# Mutations in a minibinder against a two-component response regulator

The target is a two-component response regulator from Pseudomonadota, possibly a single domain of it.

Target sequence: MNRIVFVEDDAEVGSLIAAYLAKHDIDVIVEPRGDRAEDLILTTQPDLVLLDIMLPGKDGMTICRDLRHRWQGPIVLLTSLDSDMNHILALEMGACDYILKTTPPAVLLARLRLHLRQSEQTQQAKSLQESALTPHKALRFGALTIESP

Starting binder: SRAERRLVRLSRARIARMSPEEYREYLAFKRRMRRENPGEPPDPDFDYGVLIEFLHQYRERKRREAQ

Backbone model:
């Protein structure tokens, strides 16, 4: 079962979306605070981060930019019906998708499944490539793994 | 399923906590979504989706109004 960290400050909305995704076999951990999101993501190592842009304190665009330096999995942004500038900035900050909050949850689910599948395939290829290139040490930026046979 | 039972409970509880103004807006939104999707069969997933979409829009509007 895939695991997602969903950063959303409205606990009730967060719980509703988490329950919806769980009905469809996706385990969701909801983090209501932007300033705690990076530490939770690095500790949890989810398969995907779903990130509301409008958060109190540290906003989702800033989290996406900062997280990309420390974690390399897929980041999907949720946004209001706002300007094309937010869309361009989201992709430039390293998000793999940008989804409007008006998007039906069934469509959201389908897009999350696509990114989870692609990320899983990429991770399997990277693990195989690392084993072949550095069998006694794994040098990975963003998701540090230390190995000393 | 346990996940579906939880979703039902959470949905009903959230609707029950709506102010009269919020509830009127929710019903108007729900009617609009039903009208715009006339081929959609009655489906609990559609109704959960409508609630979630409404809450996203309502919350974002309130956030903008507070700014």

All structures and effects on binding are computational predictions, not measurements.

## Step 1: R14H

R14H gives a poorer predicted binder than the starting design, which remains the incumbent. Arg14, on binder helix 1, forms a salt bridge with target Glu12 and lies against target Leu16. The histidine variant cannot be placed reliably, so its contacts offer no explanation.

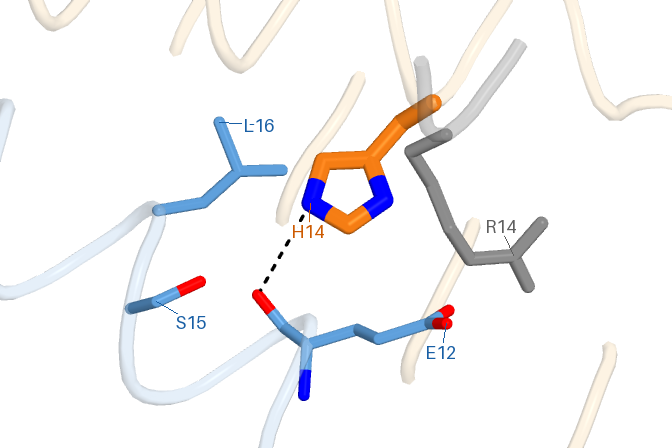
R14H beside target Glu12, Ser15 and Leu16, with the old side chain gray, the new one orange and target residues blue. Only one of the repeated predictions is pictured each time, with dashes for its possible hydrogen bonds; a bond that most other predictions lack is treated as absent in the text.

## Step 2: R59K

R59K leaves the modelled interaction essentially unchanged and is not kept. Arg59, on binder helix 3, touches target Asp10 but sits near the like charge of target Lys101. Lysine forms salt bridges with target Asp10 and Glu12, a seemingly better match that brings no net gain here.

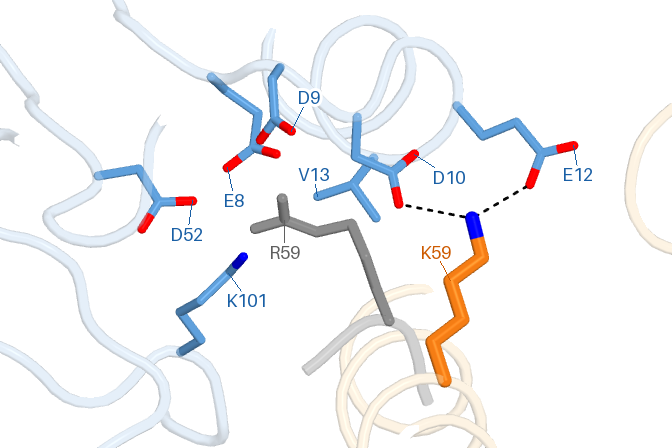
R59K near target Asp10, Glu12 and Lys101.

## Step 3: E60L+R63A

With E60L+R63A the modelled interaction gets weaker. Binder Leu60 rests on target Ser80, as the glutamate does, while Ala63 gives up arginine's salt bridge to target Asp9. That loss may contribute, but the mutations are not tested separately.

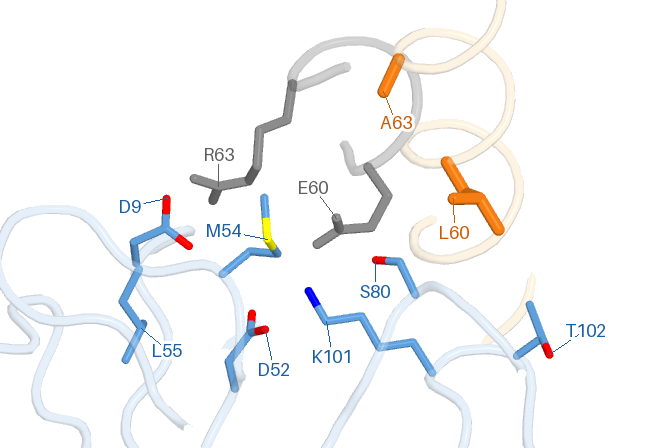
E60L+R63A near target Asp9, Ser80 and Lys101.

## Step 4: R14A

The R14A variant is a better predicted binder and becomes the incumbent. Alanine still touches target Glu12, without a salt bridge, so that bridge is dispensable. Given the histidine result, a small side chain that favors a helix may simply fit this position better.

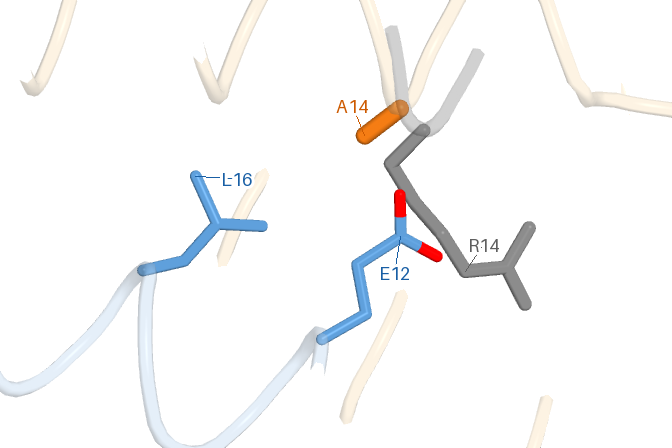
R14A beside target Glu12 and Leu16.

## Step 5: I52Q+E53D

I52Q+E53D yields a far poorer predicted binder, with no dependable placement on the target. Binder Ile52 sits among target Leu16, Ile17, Tyr20 and Pro105, and binder Glu53 touches target Pro104. Polar glutamine probably suits that hydrophobic patch badly, although the shorter Asp53 may share responsibility.

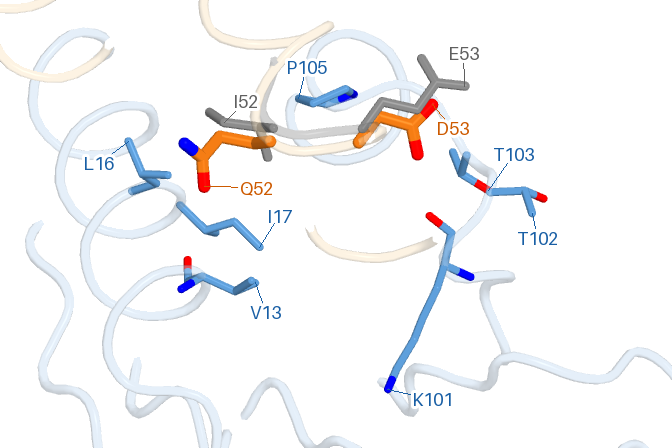
I52Q+E53D overlaid on the earlier design's pose, near target Leu16, Ile17 and Pro105.

## Step 6: R59K+E60L

R59K+E60L strengthens the modelled interaction, and both mutations are carried forward. The incumbent's Arg59 pairs with target Glu12; lysine bridges both Asp10 and Glu12 and reaches Val13 on the target. Binder Leu60 retains contact with target Ser80, shedding glutamate's salt bridge to target Lys101 but also its likely repulsion from target Asp52. Neither mutation brings a gain in its earlier step, so the benefit may depend on their combination or on R14A.

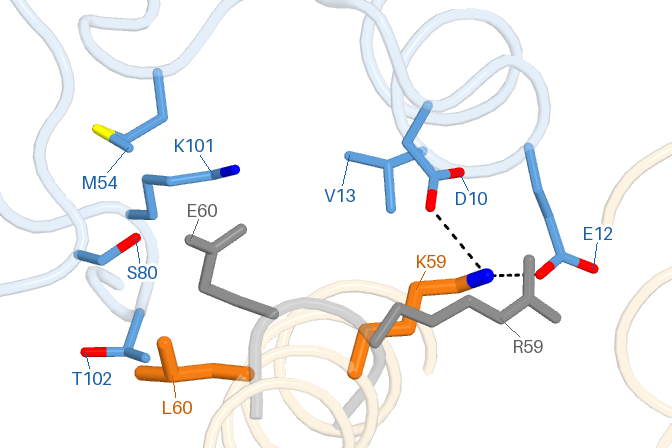
R59K+E60L near target Asp10, Glu12, Val13 and Ser80.

## Step 7: A3E+L7Y

The modelled interaction gets much weaker with A3E+L7Y. Binder Ala3 fits against target Ala22 and Lys23, which glutamate only grazes. Binder Tyr7 trades leucine's contact with target Ala19 for Lys23, and binder Glu4 loses that lysine. The larger side chains may prevent helix 1 from seating closely.

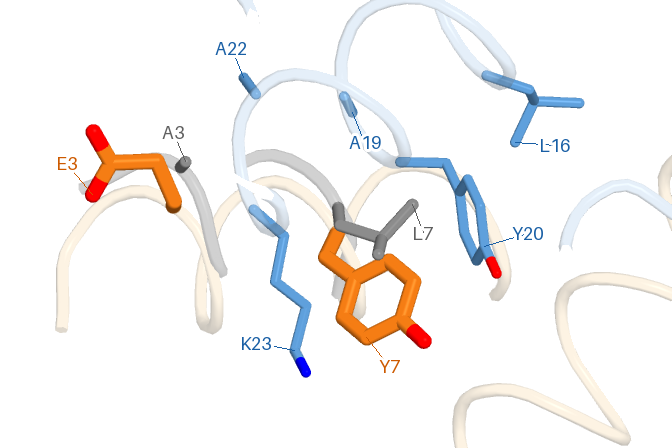
A3E+L7Y beside target Ala19, Tyr20, Ala22 and Lys23.

## Step 8: G49F+R63N

G49F+R63N makes a much poorer predicted binder. Binder Gly49 scarcely reaches target Pro105, whereas phenylalanine meets target Tyr20, Pro105 and Leu108. Binder Asn63 lacks the bridge to target Asp9, and the contacts of binder Glu53 and Lys59 change. The ring may displace helix 3 despite its added contacts, though its effect is not isolated.

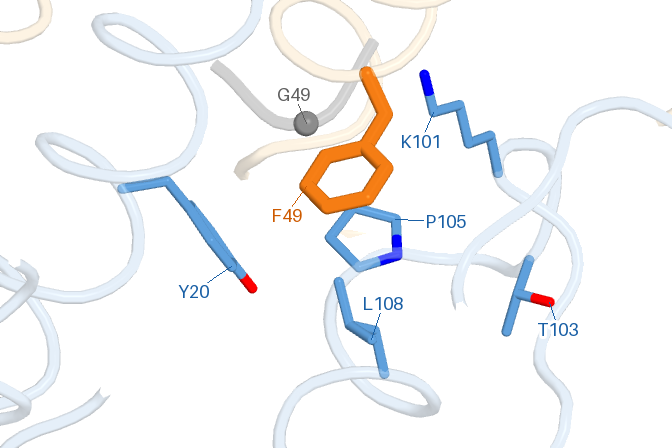
G49F near target Tyr20, Pro105 and Leu108.

## Step 9: R17M+D45V

R17M+D45V greatly weakens the modelled interaction, leaving the binder's position uncertain. In the incumbent, Arg17 pairs with target Glu12, while Asp45 bridges to target Lys23 and hydrogen-bonds to target His24. Nonpolar replacements can make none of these bonds, and either mutation could explain the decline.

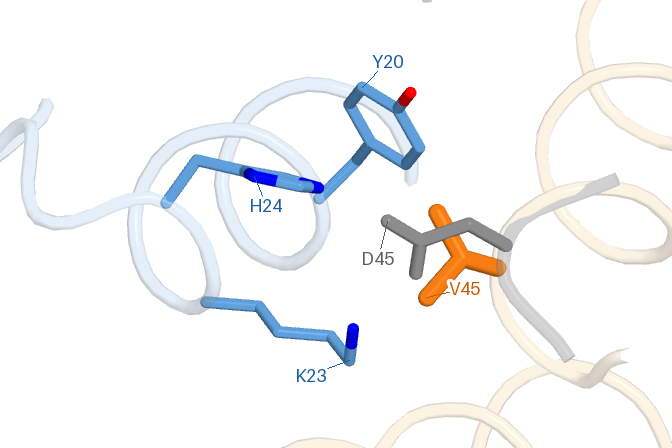
D45V overlaid on the earlier design's pose, near target Tyr20, Lys23 and His24.

## Step 10: E53R+H56I

E53R+H56I produces a better predicted binder, the new incumbent. Binder Arg53 stays against target Pro104 and adds a hydrogen bond to the backbone of target Thr102. Binder Ile56 loses histidine's hydrogen bond to the target Lys101 backbone but nestles against target Val13, Lys101 and Thr102. Either mutation may drive the gain, which comes even though binder Arg63 loses its bridge to target Asp9.

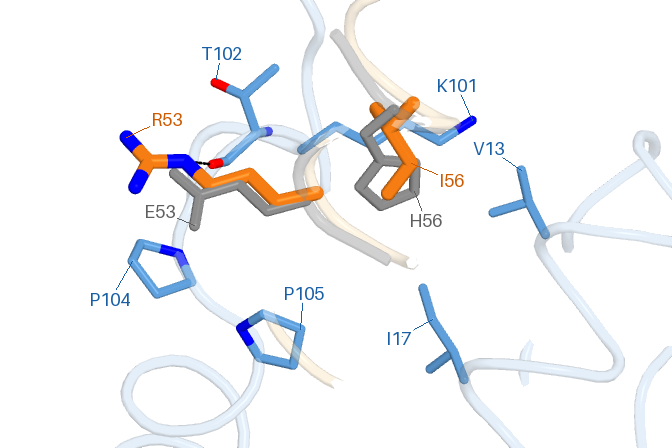
E53R+H56I near target Val13, Lys101, Thr102 and Pro104.

## Step 11: R17V+K59A

The R17V+K59A variant is a far poorer predicted binder and has no reliable pose. It removes binder Arg17's salt bridge to target Glu12 and binder Lys59's bridges to target Asp10 and Glu12. Depriving this acidic patch of both positive partners is the likely cause.

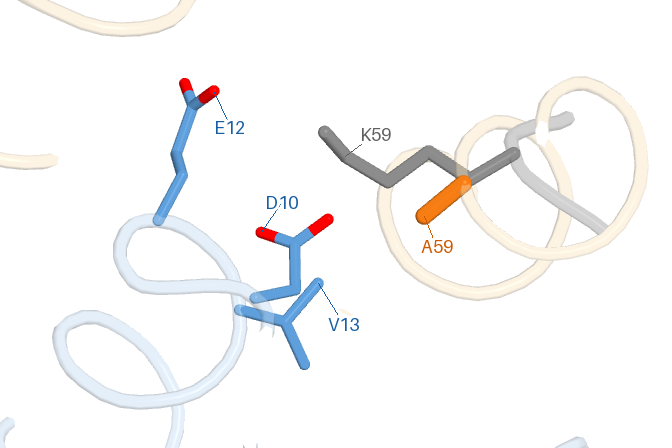
K59A beside target Asp10, Glu12 and Val13.

## Step 12: D45F+G49A

D45F+G49A weakens the modelled interaction. Binder Phe45 touches target Lys23 but cannot reproduce aspartate's salt bridge to it or the hydrogen bond to target His24. Binder Ala49 settles against target Pro105, while binder Tyr48 loses target Tyr20 and Lys23. The missing polar bonds are a plausible cause.

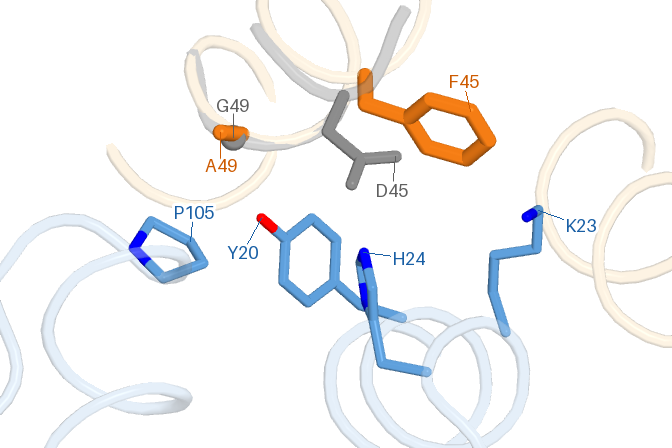
D45F+G49A near target Tyr20, Lys23, His24 and Pro105.

## Step 13: S11I+G49A

Predicted binding is about level after S11I+G49A, so the incumbent stands. Binder residue 11 only brushes target Leu16 as either serine or isoleucine. Binder Ala49 again meets target Pro105, a gain perhaps offset by packing lost at binder Ala14, Tyr48 and Ile56.

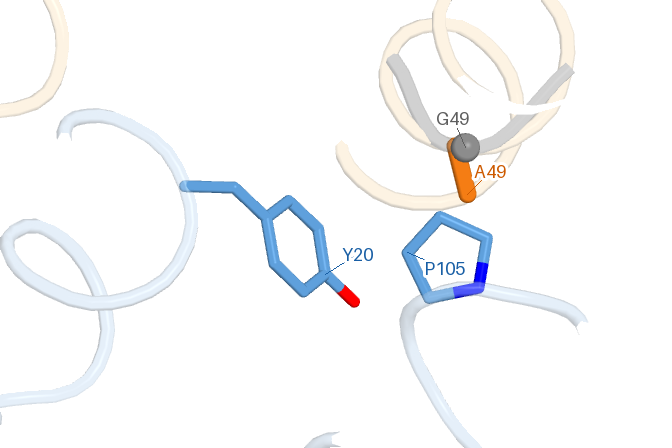
G49A beside target Tyr20 and Pro105.

## Step 14: R31A

R31A makes little difference to the modelled interaction and is set aside. Residue 31 lies on binder helix 2, where neither side chain keeps a consistent contact with the target, which probably explains the tolerance.

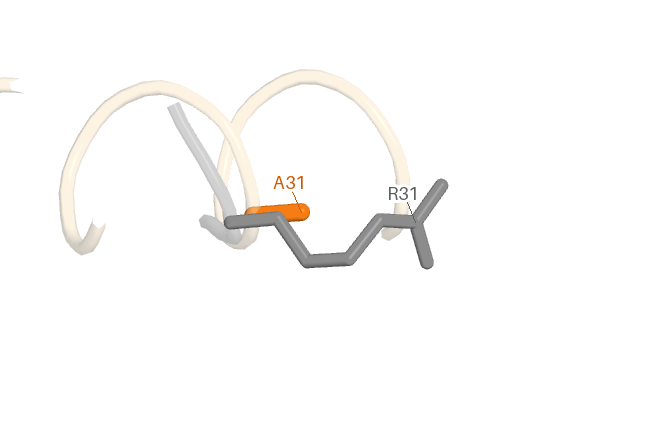
R31A, with no target residue near enough to show.

## Step 15: D45E+L60Q

D45E+L60Q gives a comparable predicted binder and is not adopted. Binder Glu45 preserves the bonds to target Lys23 and His24 and adds a hydrogen bond to target Tyr20. Binder Gln60 hydrogen-bonds to target Ser80. The added bonds may only repay the cost of removing polar groups from water.

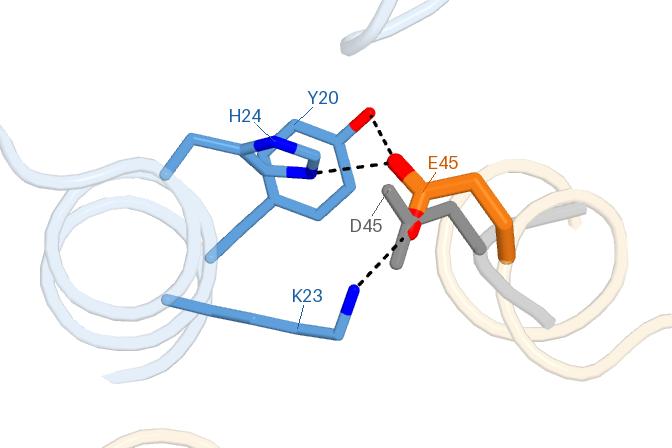
D45E beside target Tyr20, Lys23 and His24.

## Step 16: A3Q+L7I

The modelled interaction holds steady with A3Q+L7I, and the incumbent stays. Binder Gln3 maintains contact with target Ala22 and Lys23, while binder Ile7 keeps target Ala19 and exchanges Tyr20 for Lys23. Size at position 3 is therefore unlikely to explain step 7 by itself.

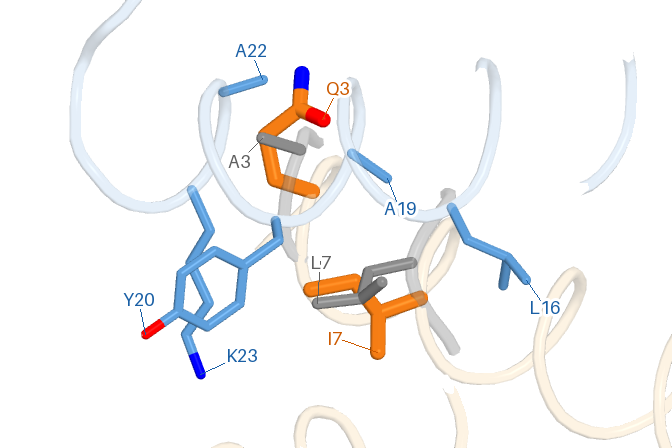
A3Q+L7I near target Ala19, Tyr20, Ala22 and Lys23.

## Step 17: R31A+G49A

R31A+G49A has no clear effect on predicted binding and is not retained. Binder Ala31 makes no lasting target contact, and Ala49 rests on target Pro105. Since R31A alone is neutral, G49A appears neutral too, pointing to D45F as the liability in step 12.

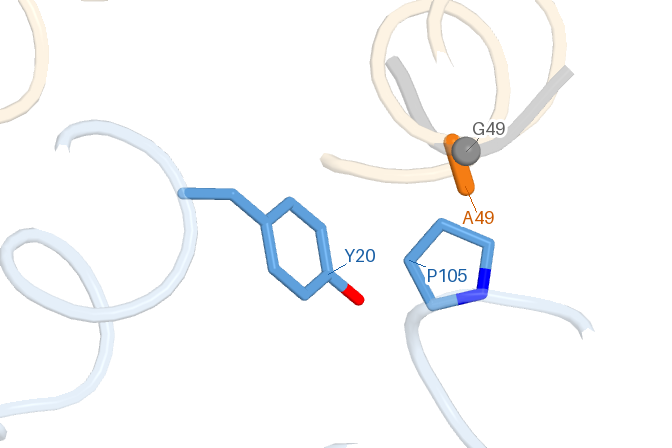
G49A near target Tyr20 and Pro105.

## Step 18: D45M+I56W

D45M+I56W results in a poorer predicted binder. Binder Trp56 reaches further than isoleucine, adding target Phe6, Ile17 and Leu78 but leaving Thr102. Binder Met45 lacks the polar bonds to target Lys23 and His24, and binder Tyr48 again loses its packing. The resemblance to step 12 implicates position 45, leaving tryptophan's own effect unresolved.

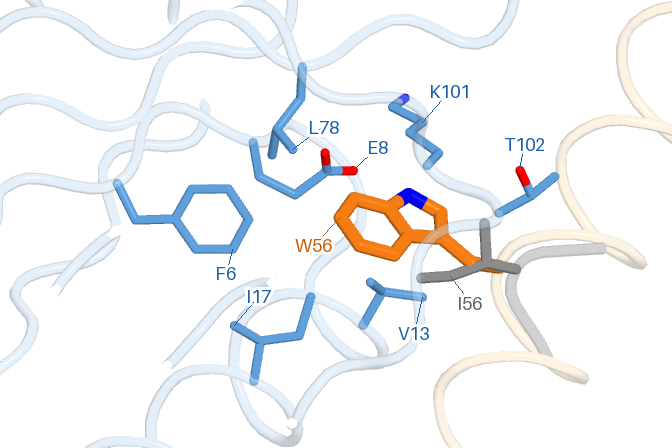
I56W among target Phe6, Val13, Ile17, Leu78 and Lys101.

## Step 19: L7V+K59W

With L7V+K59W the modelled interaction gets far weaker. Binder Trp59 touches only target Asp10, forfeiting lysine's salt bridges to it and to target Glu12. Binder Val7 contacts target Ala19 and Lys23, like the tolerated isoleucine, so K59W is the likelier cause.

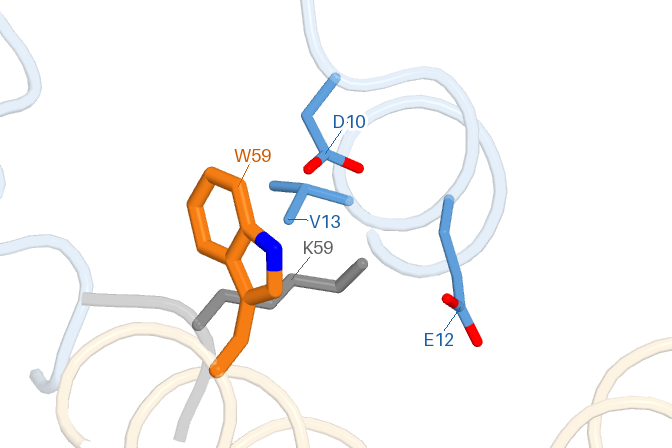
K59W beside target Asp10, Glu12 and Val13.

## Final design: R14A+E53R+H56I+R59K+E60L

The incumbent from step 10 is the best design overall and a far better predicted binder than the starting one.

Final binder: SRAERRLVRLSRAAIARMSPEEYREYLAFKRRMRRENPGEPPDPDFDYGVLIRFLIQYKLRKRREAQ

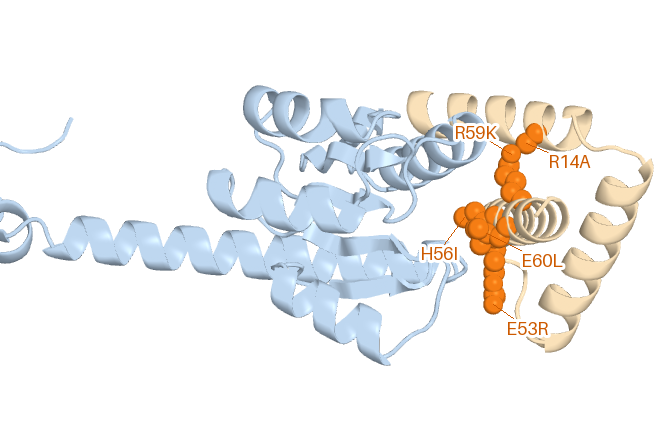
The final complex, with the target pale blue, the binder pale orange and side chains that differ from the start as orange spheres.

## What the target wants from a binder

The predictions favor a hydrophobic center flanked by complementary charges, although paired mutations leave many individual roles inferred. On binder helix 3, Ile52 covers target Leu16, Ile17, Tyr20 and Pro105, while Ile56 covers target Val13 and Arg53 bonds to the target Thr102 backbone. On one flank, target Asp10 and Glu12 call for positive partners, supplied by binder Lys59 and Arg17. On the other, target Lys23 and His24 suit aspartate or glutamate at binder position 45.

Elsewhere on the binder, the predictions prefer alanine to arginine or histidine at 14, and accept leucine or isoleucine at 7 and leucine or glutamine at 60. They argue against a polar residue at 52 and nonpolar residues at 17, 45 or 59. Aromatic rings at 7 or 49 and glutamate at 3 also warrant caution, since each appears only in a much poorer predicted binder.